A lone tryptophan stands out among the residues of this site, set in a row of β-strands on the target, a bacterial carbonic anhydrase. The binder is a 63-residue miniprotein. All structures and binding effects here are computed rather than measured, and may be mistaken.

Target sequence: MPATEIVDLDPGEMFVHRNVANLATPSDPNFAAALEFAVDVLKVEHIIVVGHYGCGGIQAAMAPDRDDAIGLWLAPVRELYQTVCCTPDTNADRLCEHNIRAQVKALAANPLVLRAWARHAALTLHGWVYAIGDGLLQPVCSPVSRHPDEAVPKLRIAGAS

Starting binder: MSEATREYFELLVRRKILIIEGVEIRADPDNGEPYFYWITEGFSEEQQDRFYASMVELLEASQ

Backbone model:
Amino acid sequence: MPATEIVDLDPGEMFVHRNVANLATPSDPNFAAALEFAVDVLKVEHIIVVGHYGCGGIQAAMAPDRDDAIGLWLAPVRELYQTVCCTPDTNADRLCEHNIRAQVKALAANPLVLRAWARHAALTLHGWVYAIGDGLLQPVCSPVSRHPDEAVPKLRIAGAS
Amino acid sequence: MSEATREYFELLVRRKILIIEGVEIRADPDNGEPYFYWITEGFSEEQQDRFYASMVELLEASQ
Repeated sequence: MPATEIVDLDPGEMFVHRNVANLATPSDPNFAAALEFAVDVLKVEHIIVVGHYGCGGIQAAMAPDRDDAIGLWLAPVRELYQTVCCTPDTNADRLCEHNIRAQVKALAANPLVLRAWARHAALTLHGWVYAIGDGLLQPVCSPVSRHPDEAVPKLRIAGAS
Repeated sequence: MSEATREYFELLVRRKILIIEGVEIRADPDNGEPYFYWITEGFSEEQQDRFYASMVELLEASQ
């Protein structure tokens, strides 16, 4: 039973986009449409990437390359794995956590999210993980938001002229 | 569902949330047809309680 049906409440107040490996891939038109609707129409105040330990997509990204649709879908995770595989403790659980952080980072750079922050929307990004056996959500990164009072460019020397 | 889970879920509905949730694809053991497996749909009442309670707590902590 979907989570929104458990409490017999309006599903439009809790919007869930599901995919293998919880990806926020900007070039996926299904995801892009879901994000645009959530940000511009529903005006959500939170976007939460929720992953889980033991994810088959994470494990598949660590296996030998595939040349099929699964391989194309998981390419961002595989590329991430190639970047982090030199870390001594990298395993499926660590890659799961890295992937969630990467999706939050991609969301923070997404033009739809940036435009929402530019118009001072109250919008916070979260990255959480759970173990299947207990269901307890834990953060894997700090919440990400931009407030008007915090929007100060870090580099100004070239632009001062 | 437990009364506690209902209480947590009602709090969440009011927070204007998009969740991007990871799923699995499994094969039906009877006929081999693929289906999406949403792990959270298979949760026991205790798992549901922990999941939604921790979601509320994490959102409150982020304010």

The binder's first strand, residues 17 to 22, runs between two target strands and hydrogen bonds to both backbones. Its second helix lies across target W128, Y130 and the loop containing G135 and L137. Edited positions always belong to the binder.

## Trial 1: positions 47 and 55

The edits are Q to N at position 47 and M to Q at position 55, both in the second helix. Predicted binding strength is far lower than for the starting design. The shorter N47 still hydrogen bonds to the backbone of target G133 but loses I132. Q55 stays against target W128 and L137, where a polar amide probably fits less well than methionine. Either edit could be responsible, and both are dropped.

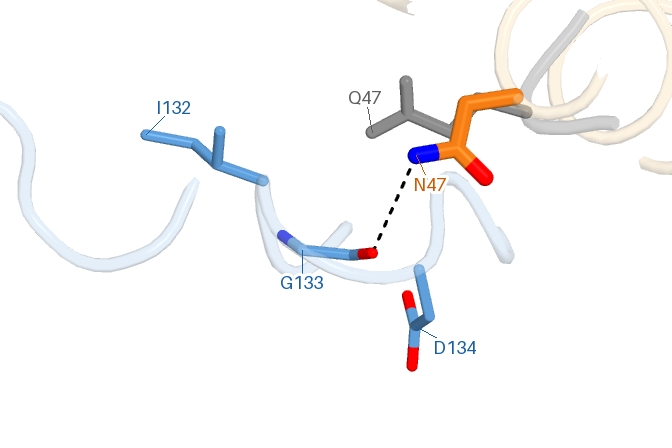
Q to N at position 47 near target I132, G133 and D134, with the old side chain gray, the new one orange and target residues blue. Only one of the repeated predictions is pictured each time, with dashes for its possible hydrogen bonds; the text follows the consensus of the predictions, so the two can differ.

## Trial 2: position 16

With K to I at position 16, just before the first strand, the modelled binder engages the target less strongly than the starting design. K16 touches target V44 and makes backbone hydrogen bonds with E45 and H46. I16 instead rests against target M14, H46 and I48, the pose shifts, and binder I17 loses its backbone bond to target F15. The disturbed strand pairing is a likely cause, and the edit is dropped.

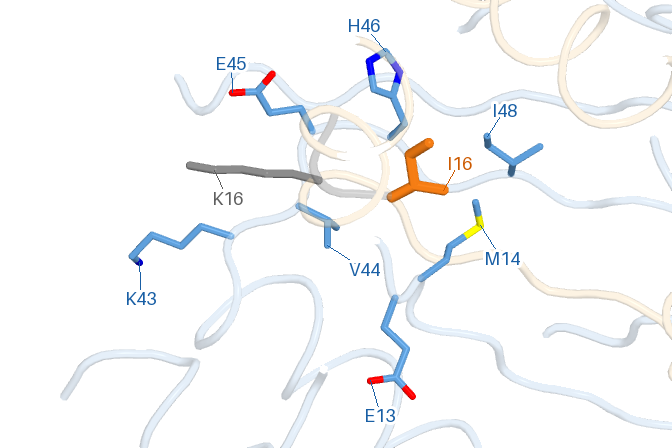
K to I at position 16, with target M14, V44, E45, H46 and I48.

## Trial 3: positions 22 and 58

Changing G to E at position 22 and L to R at position 58 is predicted to make the binder stick much less tightly. At the end of the first strand, E22 reaches target H52 and C55 but loses glycine's backbone bond to V50. In the second helix, R58 trades packing on target L137 for a hydrogen bond to its backbone, and brings a charge beside W128 and P139. The new bonds apparently fail to repay the losses. Neither edit is kept.

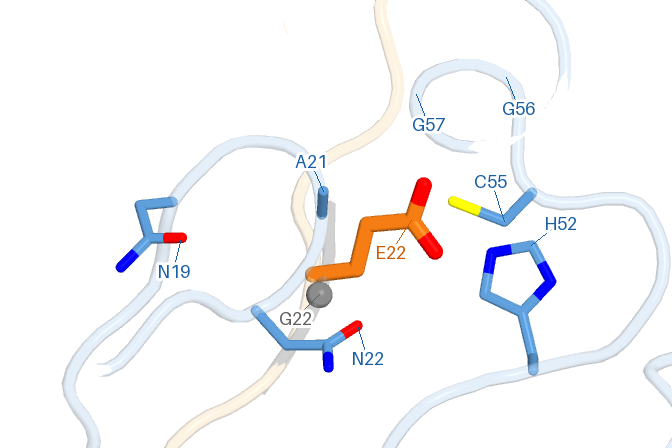
G to E at position 22, with target N19, H52, C55 and G56.

## Trial 4: positions 9 and 59

Once F to P at position 9 and L to I at position 59 are introduced, the predicted interaction is essentially unaltered. In the first helix, P9 gives up phenylalanine's contacts with target V7 and M14, suggesting that they matter little. In the second, I59 loses target H126 but remains a hydrophobic partner for H46 and W128. The starting design stays in place.

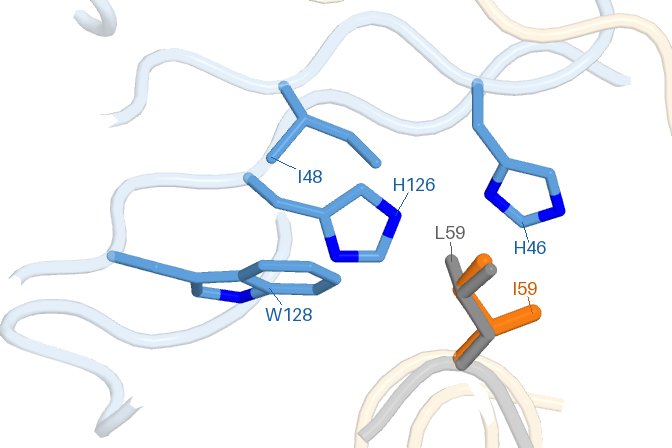
L to I at position 59, with target H46, I48, H126 and W128.

## Trial 5: positions 16 and 21

For K to P at position 16 with E to K at position 21, computed binding strength is far below that of the starting design. Proline has no backbone NH, and P16 loses the hydrogen bonds to target E45 and H46. K21 keeps its strand pairing but replaces a salt bridge to target R18 with a like charge. Both changes plausibly hurt, and both are discarded.

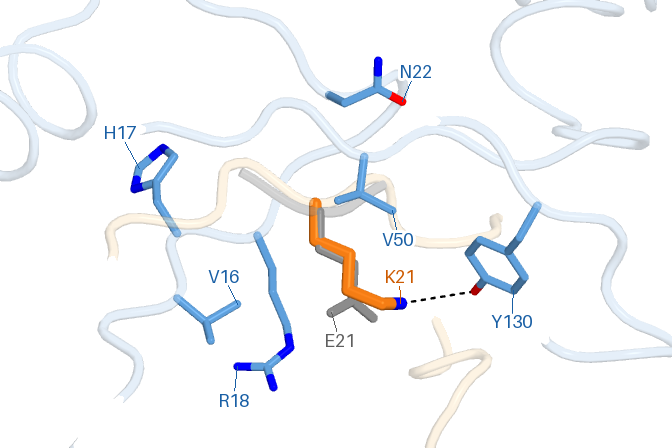
E to K at position 21, with target V16, H17, R18 and V50.

## Trial 6: positions 10 and 23

The variant with E to R at position 10 and V to P at position 23 is predicted to engage the target less strongly. In the first helix, R10 touches target D8 instead of L9. In the loop after the first strand, valine contacts target R18, N19 and V20 and bonds to the N19 backbone, whereas proline retains only V20. Binder G22 also loses its bond to target V50. The frayed strand end may explain the result, though it is not tested alone. Neither edit stays.

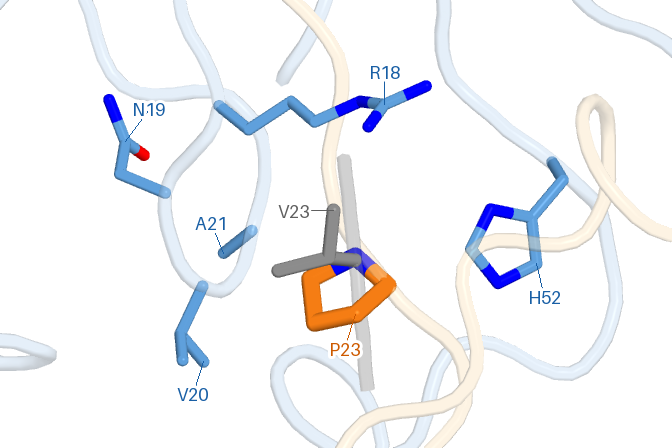
V to P at position 23, with target R18, N19 and V20.

## Trial 7: position 39

Put simply, I to K at position 39 loosens the binder's predicted hold. Both side chains reach from a loop to target H52, Y130 and I132, so lost contacts do not explain it. A charged group probably suits this aromatic and aliphatic patch less well. Isoleucine is retained.

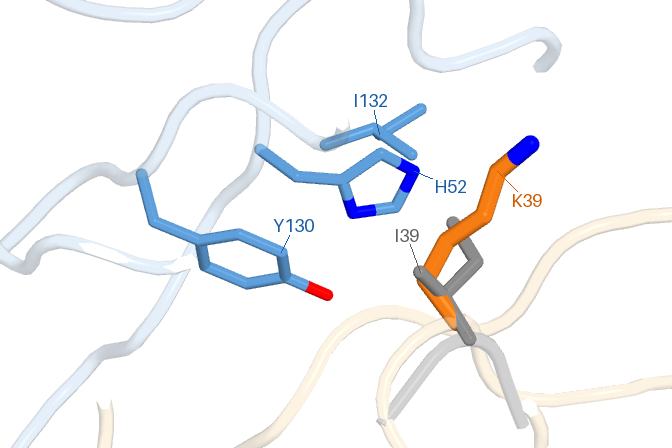
I to K at position 39, with target H52, Y130 and I132.

## Trial 8: positions 19 and 25

With I to L at position 19 and I to M at position 25, the modelled interaction strengthens. L19 preserves the backbone bonds to target F15 and H17 and the packing on V16 and V50, while exchanging M14 for I48. In the second strand, the longer M25 keeps target V20 and adds I70, which binder P34 now touches too. Better hydrophobic fit at either position could account for the gain. Both edits enter the best design so far.

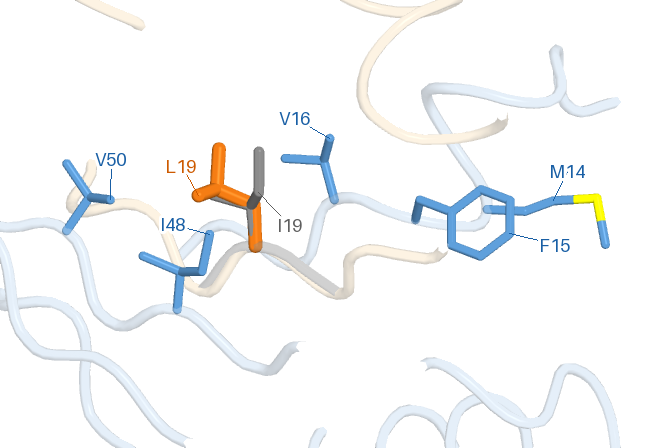
I to L at position 19, with target M14, F15, V16, I48 and V50.

## Trial 9: positions 40 and 51

The edits are T to S at position 40 and F to L at position 51. Predicted binding strength is much lower than for the best design so far. Loop residue T40 only grazes target R18 and Y130, and serine makes no lasting contact. In the second helix, L51 still meets target Y130 and L137 but loses the backbone bond to G135, perhaps because it fills the space less well than a ring. Binder E41 also loses a salt bridge to target R18. The pair is dropped.

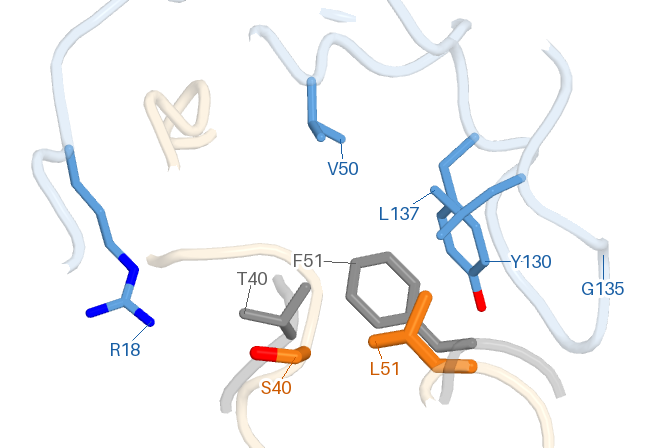
F to L at position 51 and T to S at position 40, with target R18, Y130, G135 and L137.

## Trial 10: positions 38 and 51

With W to S at position 38 and F to Y at position 51, the binder is expected to engage the target more strongly than the best design so far. The bulky loop tryptophan leans on target R18, whereas serine hydrogen bonds to it, and binder E41 now packs against that arginine. Y51 preserves phenylalanine's contacts with target Y130, L137 and G135. A more polar setting may suit target R18, but the two effects cannot be separated. Both edits are carried forward.

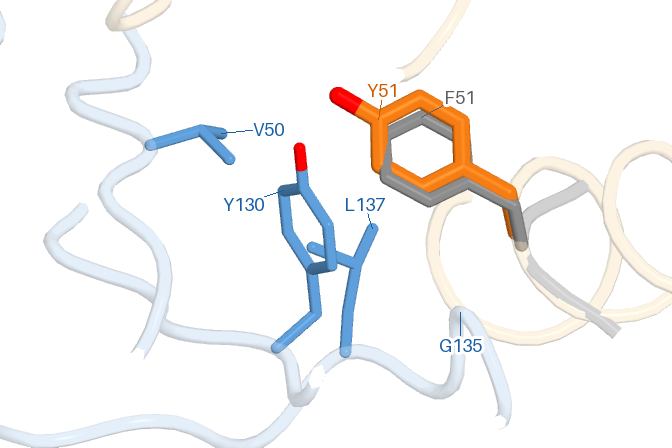
F to Y at position 51, with target V50, Y130, G135 and L137.

## Trial 11: positions 16 and 52

Changing K to Y at position 16 and Y to M at position 52 leaves the binder sticking about as before in the prediction. Y16 gives up the salt bridge that lysine now makes with target E45, but keeps the backbone bonds to E45 and H46, which seem to matter more. Position 52, in the second helix, only brushes target M14 either way. Neither edit is adopted.

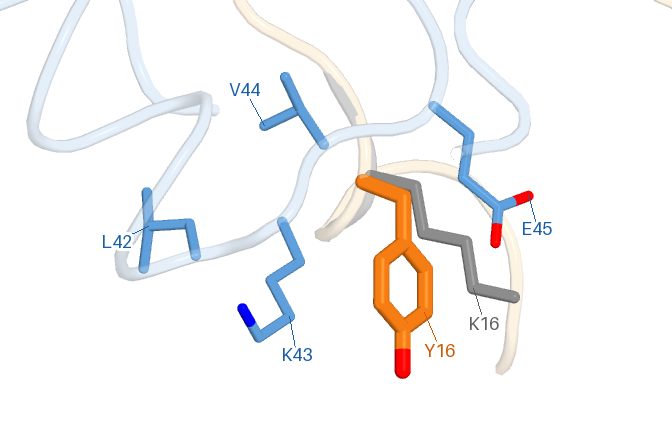
K to Y at position 16, with target K43, V44 and E45.

## Trial 12: positions 16 and 43

Once K to Q at position 16 and F to Q at position 43 are introduced, the computed interaction weakens. Q16 keeps the same contacts as tyrosine in the previous trial. Loop residue F43 packs against target Y130 and G135, while glutamine only skims Y130 and I132. Losing the ring is therefore the likelier cause, though it is not isolated. Both edits are dropped.

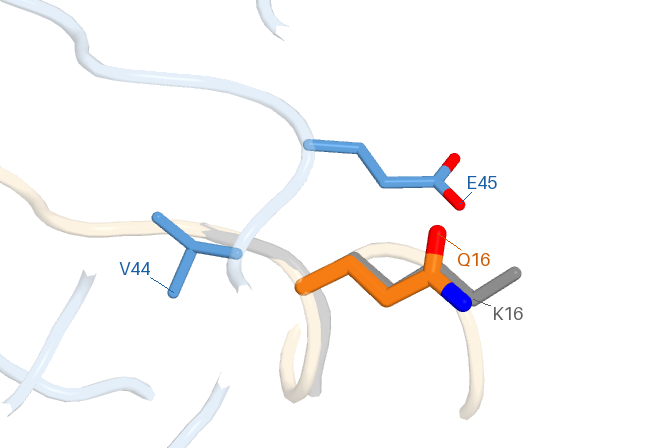
K to Q at position 16, with target V44 and E45.

## Trial 13: position 14

For R to Q at position 14, predicted binding strength is level with the best design so far. This first-helix arginine has only glancing contact with target G12, E13 and M14, and glutamine has no persistent contact. Binder K16 loses its salt bridge to target E45 at no evident cost. Arginine stays.

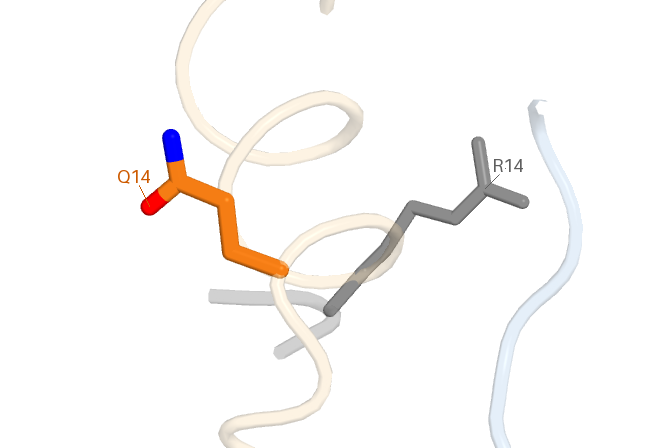
R to Q at position 14, with the old binder laid onto the new pose and no target residue close enough to draw.

## Trial 14: positions 15 and 20

The variant with R to P at position 15 and I to L at position 20 engages the modelled target about as strongly as the best design so far. At the end of the first helix, P15 touches target G12 as arginine does. L20 keeps the backbone bonds to target I48 and V50 and packing on N22, F31 and V49, trading I47 and L107 for H17 and A24. This pocket seems to accept either aliphatic shape. The pair is not adopted.

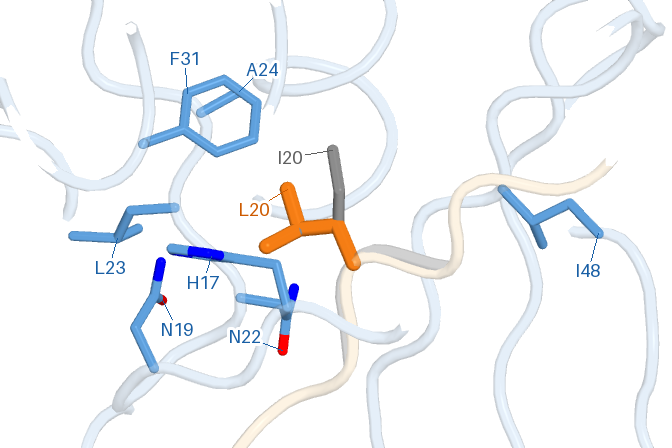
I to L at position 20, with target H17, N22, A24, F31 and I48.

## Trial 15: position 17

I to V at position 17 is predicted to leave the binder's grip much the same. Valine is one carbon smaller but still β-branched and suited to a strand, and it touches the same target residues, M14 and I48. Isoleucine stays.

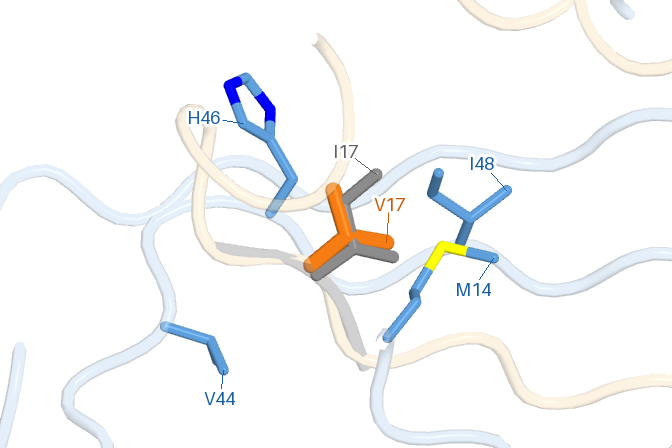
I to V at position 17, with target M14, V44, H46 and I48.

## Trial 16: position 13

Once V to K at position 13 is introduced, the predicted interaction strengthens. This first-helix valine has no lasting target contact at this stage, while lysine reaches target G12. Binder K16 and L18 gain contact with target V44, and Y51 with G135. Nearby target D10 and E13 may favor a positive charge, but no salt bridge appears, so the explanation is tentative. The edit is kept.

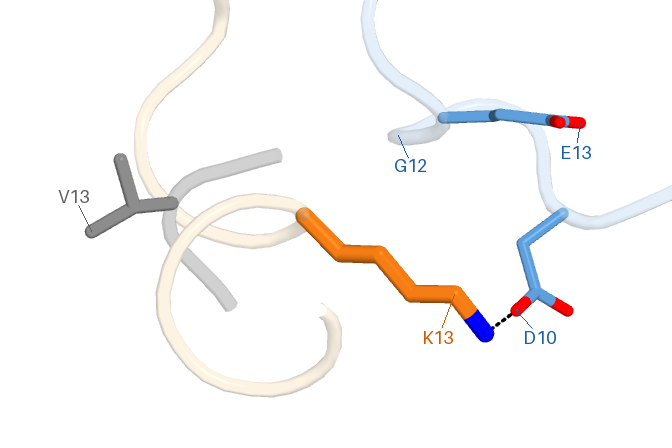
V to K at position 13 near target D10, G12 and E13, with the old binder laid onto the new pose.

## The overall best design

The best design carries K13, L19, M25, S38 and Y51. It is predicted to bind far more strongly than the starting design, with a confidently modelled interface.

Final binder: MSEATREYFELLKRRKILLIEGVEMRADPDNGEPYFYSITEGFSEEQQDRYYASMVELLEASQ

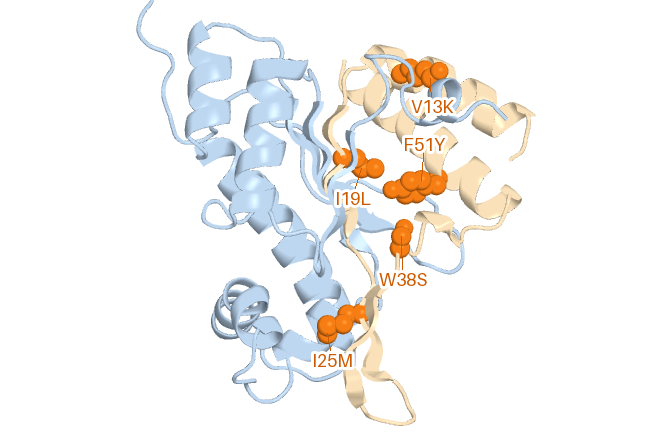
The final complex, with the target pale blue, the binder pale orange and side chains that differ from the start as orange spheres.

## What this target wants

The predictions favor continuous backbone pairing from binder positions 16 to 23, with target F15, H17 and N19 on one side and E45, H46, I48 and V50 on the other. Aliphatic side chains suit positions 17 to 20, with some freedom of shape. Glutamate at 21 faces target R18, and glycine at 22 preserves the bond to target V50.

Over target Y130, the favored residues are isoleucine at 39 and aromatic rings at 43 and 51. Hydrophobic residues at 55, 58 and 59 cover target W128 and its neighbors, while glutamine at 47 reaches the backbone of target I132. Methionine at 25 and serine at 38 each arrive as half of a favorable pair. The first helix tolerates several changes, and lysine at 13 improves predicted binding on its own.

The predictions disfavor isoleucine at 16 and lysine at 39. Evidence from paired edits also argues against proline at 16 or 23, a positive charge at 21, glutamate at 22, and polar or charged replacements for the hydrophobic residues covering target W128 and Y130.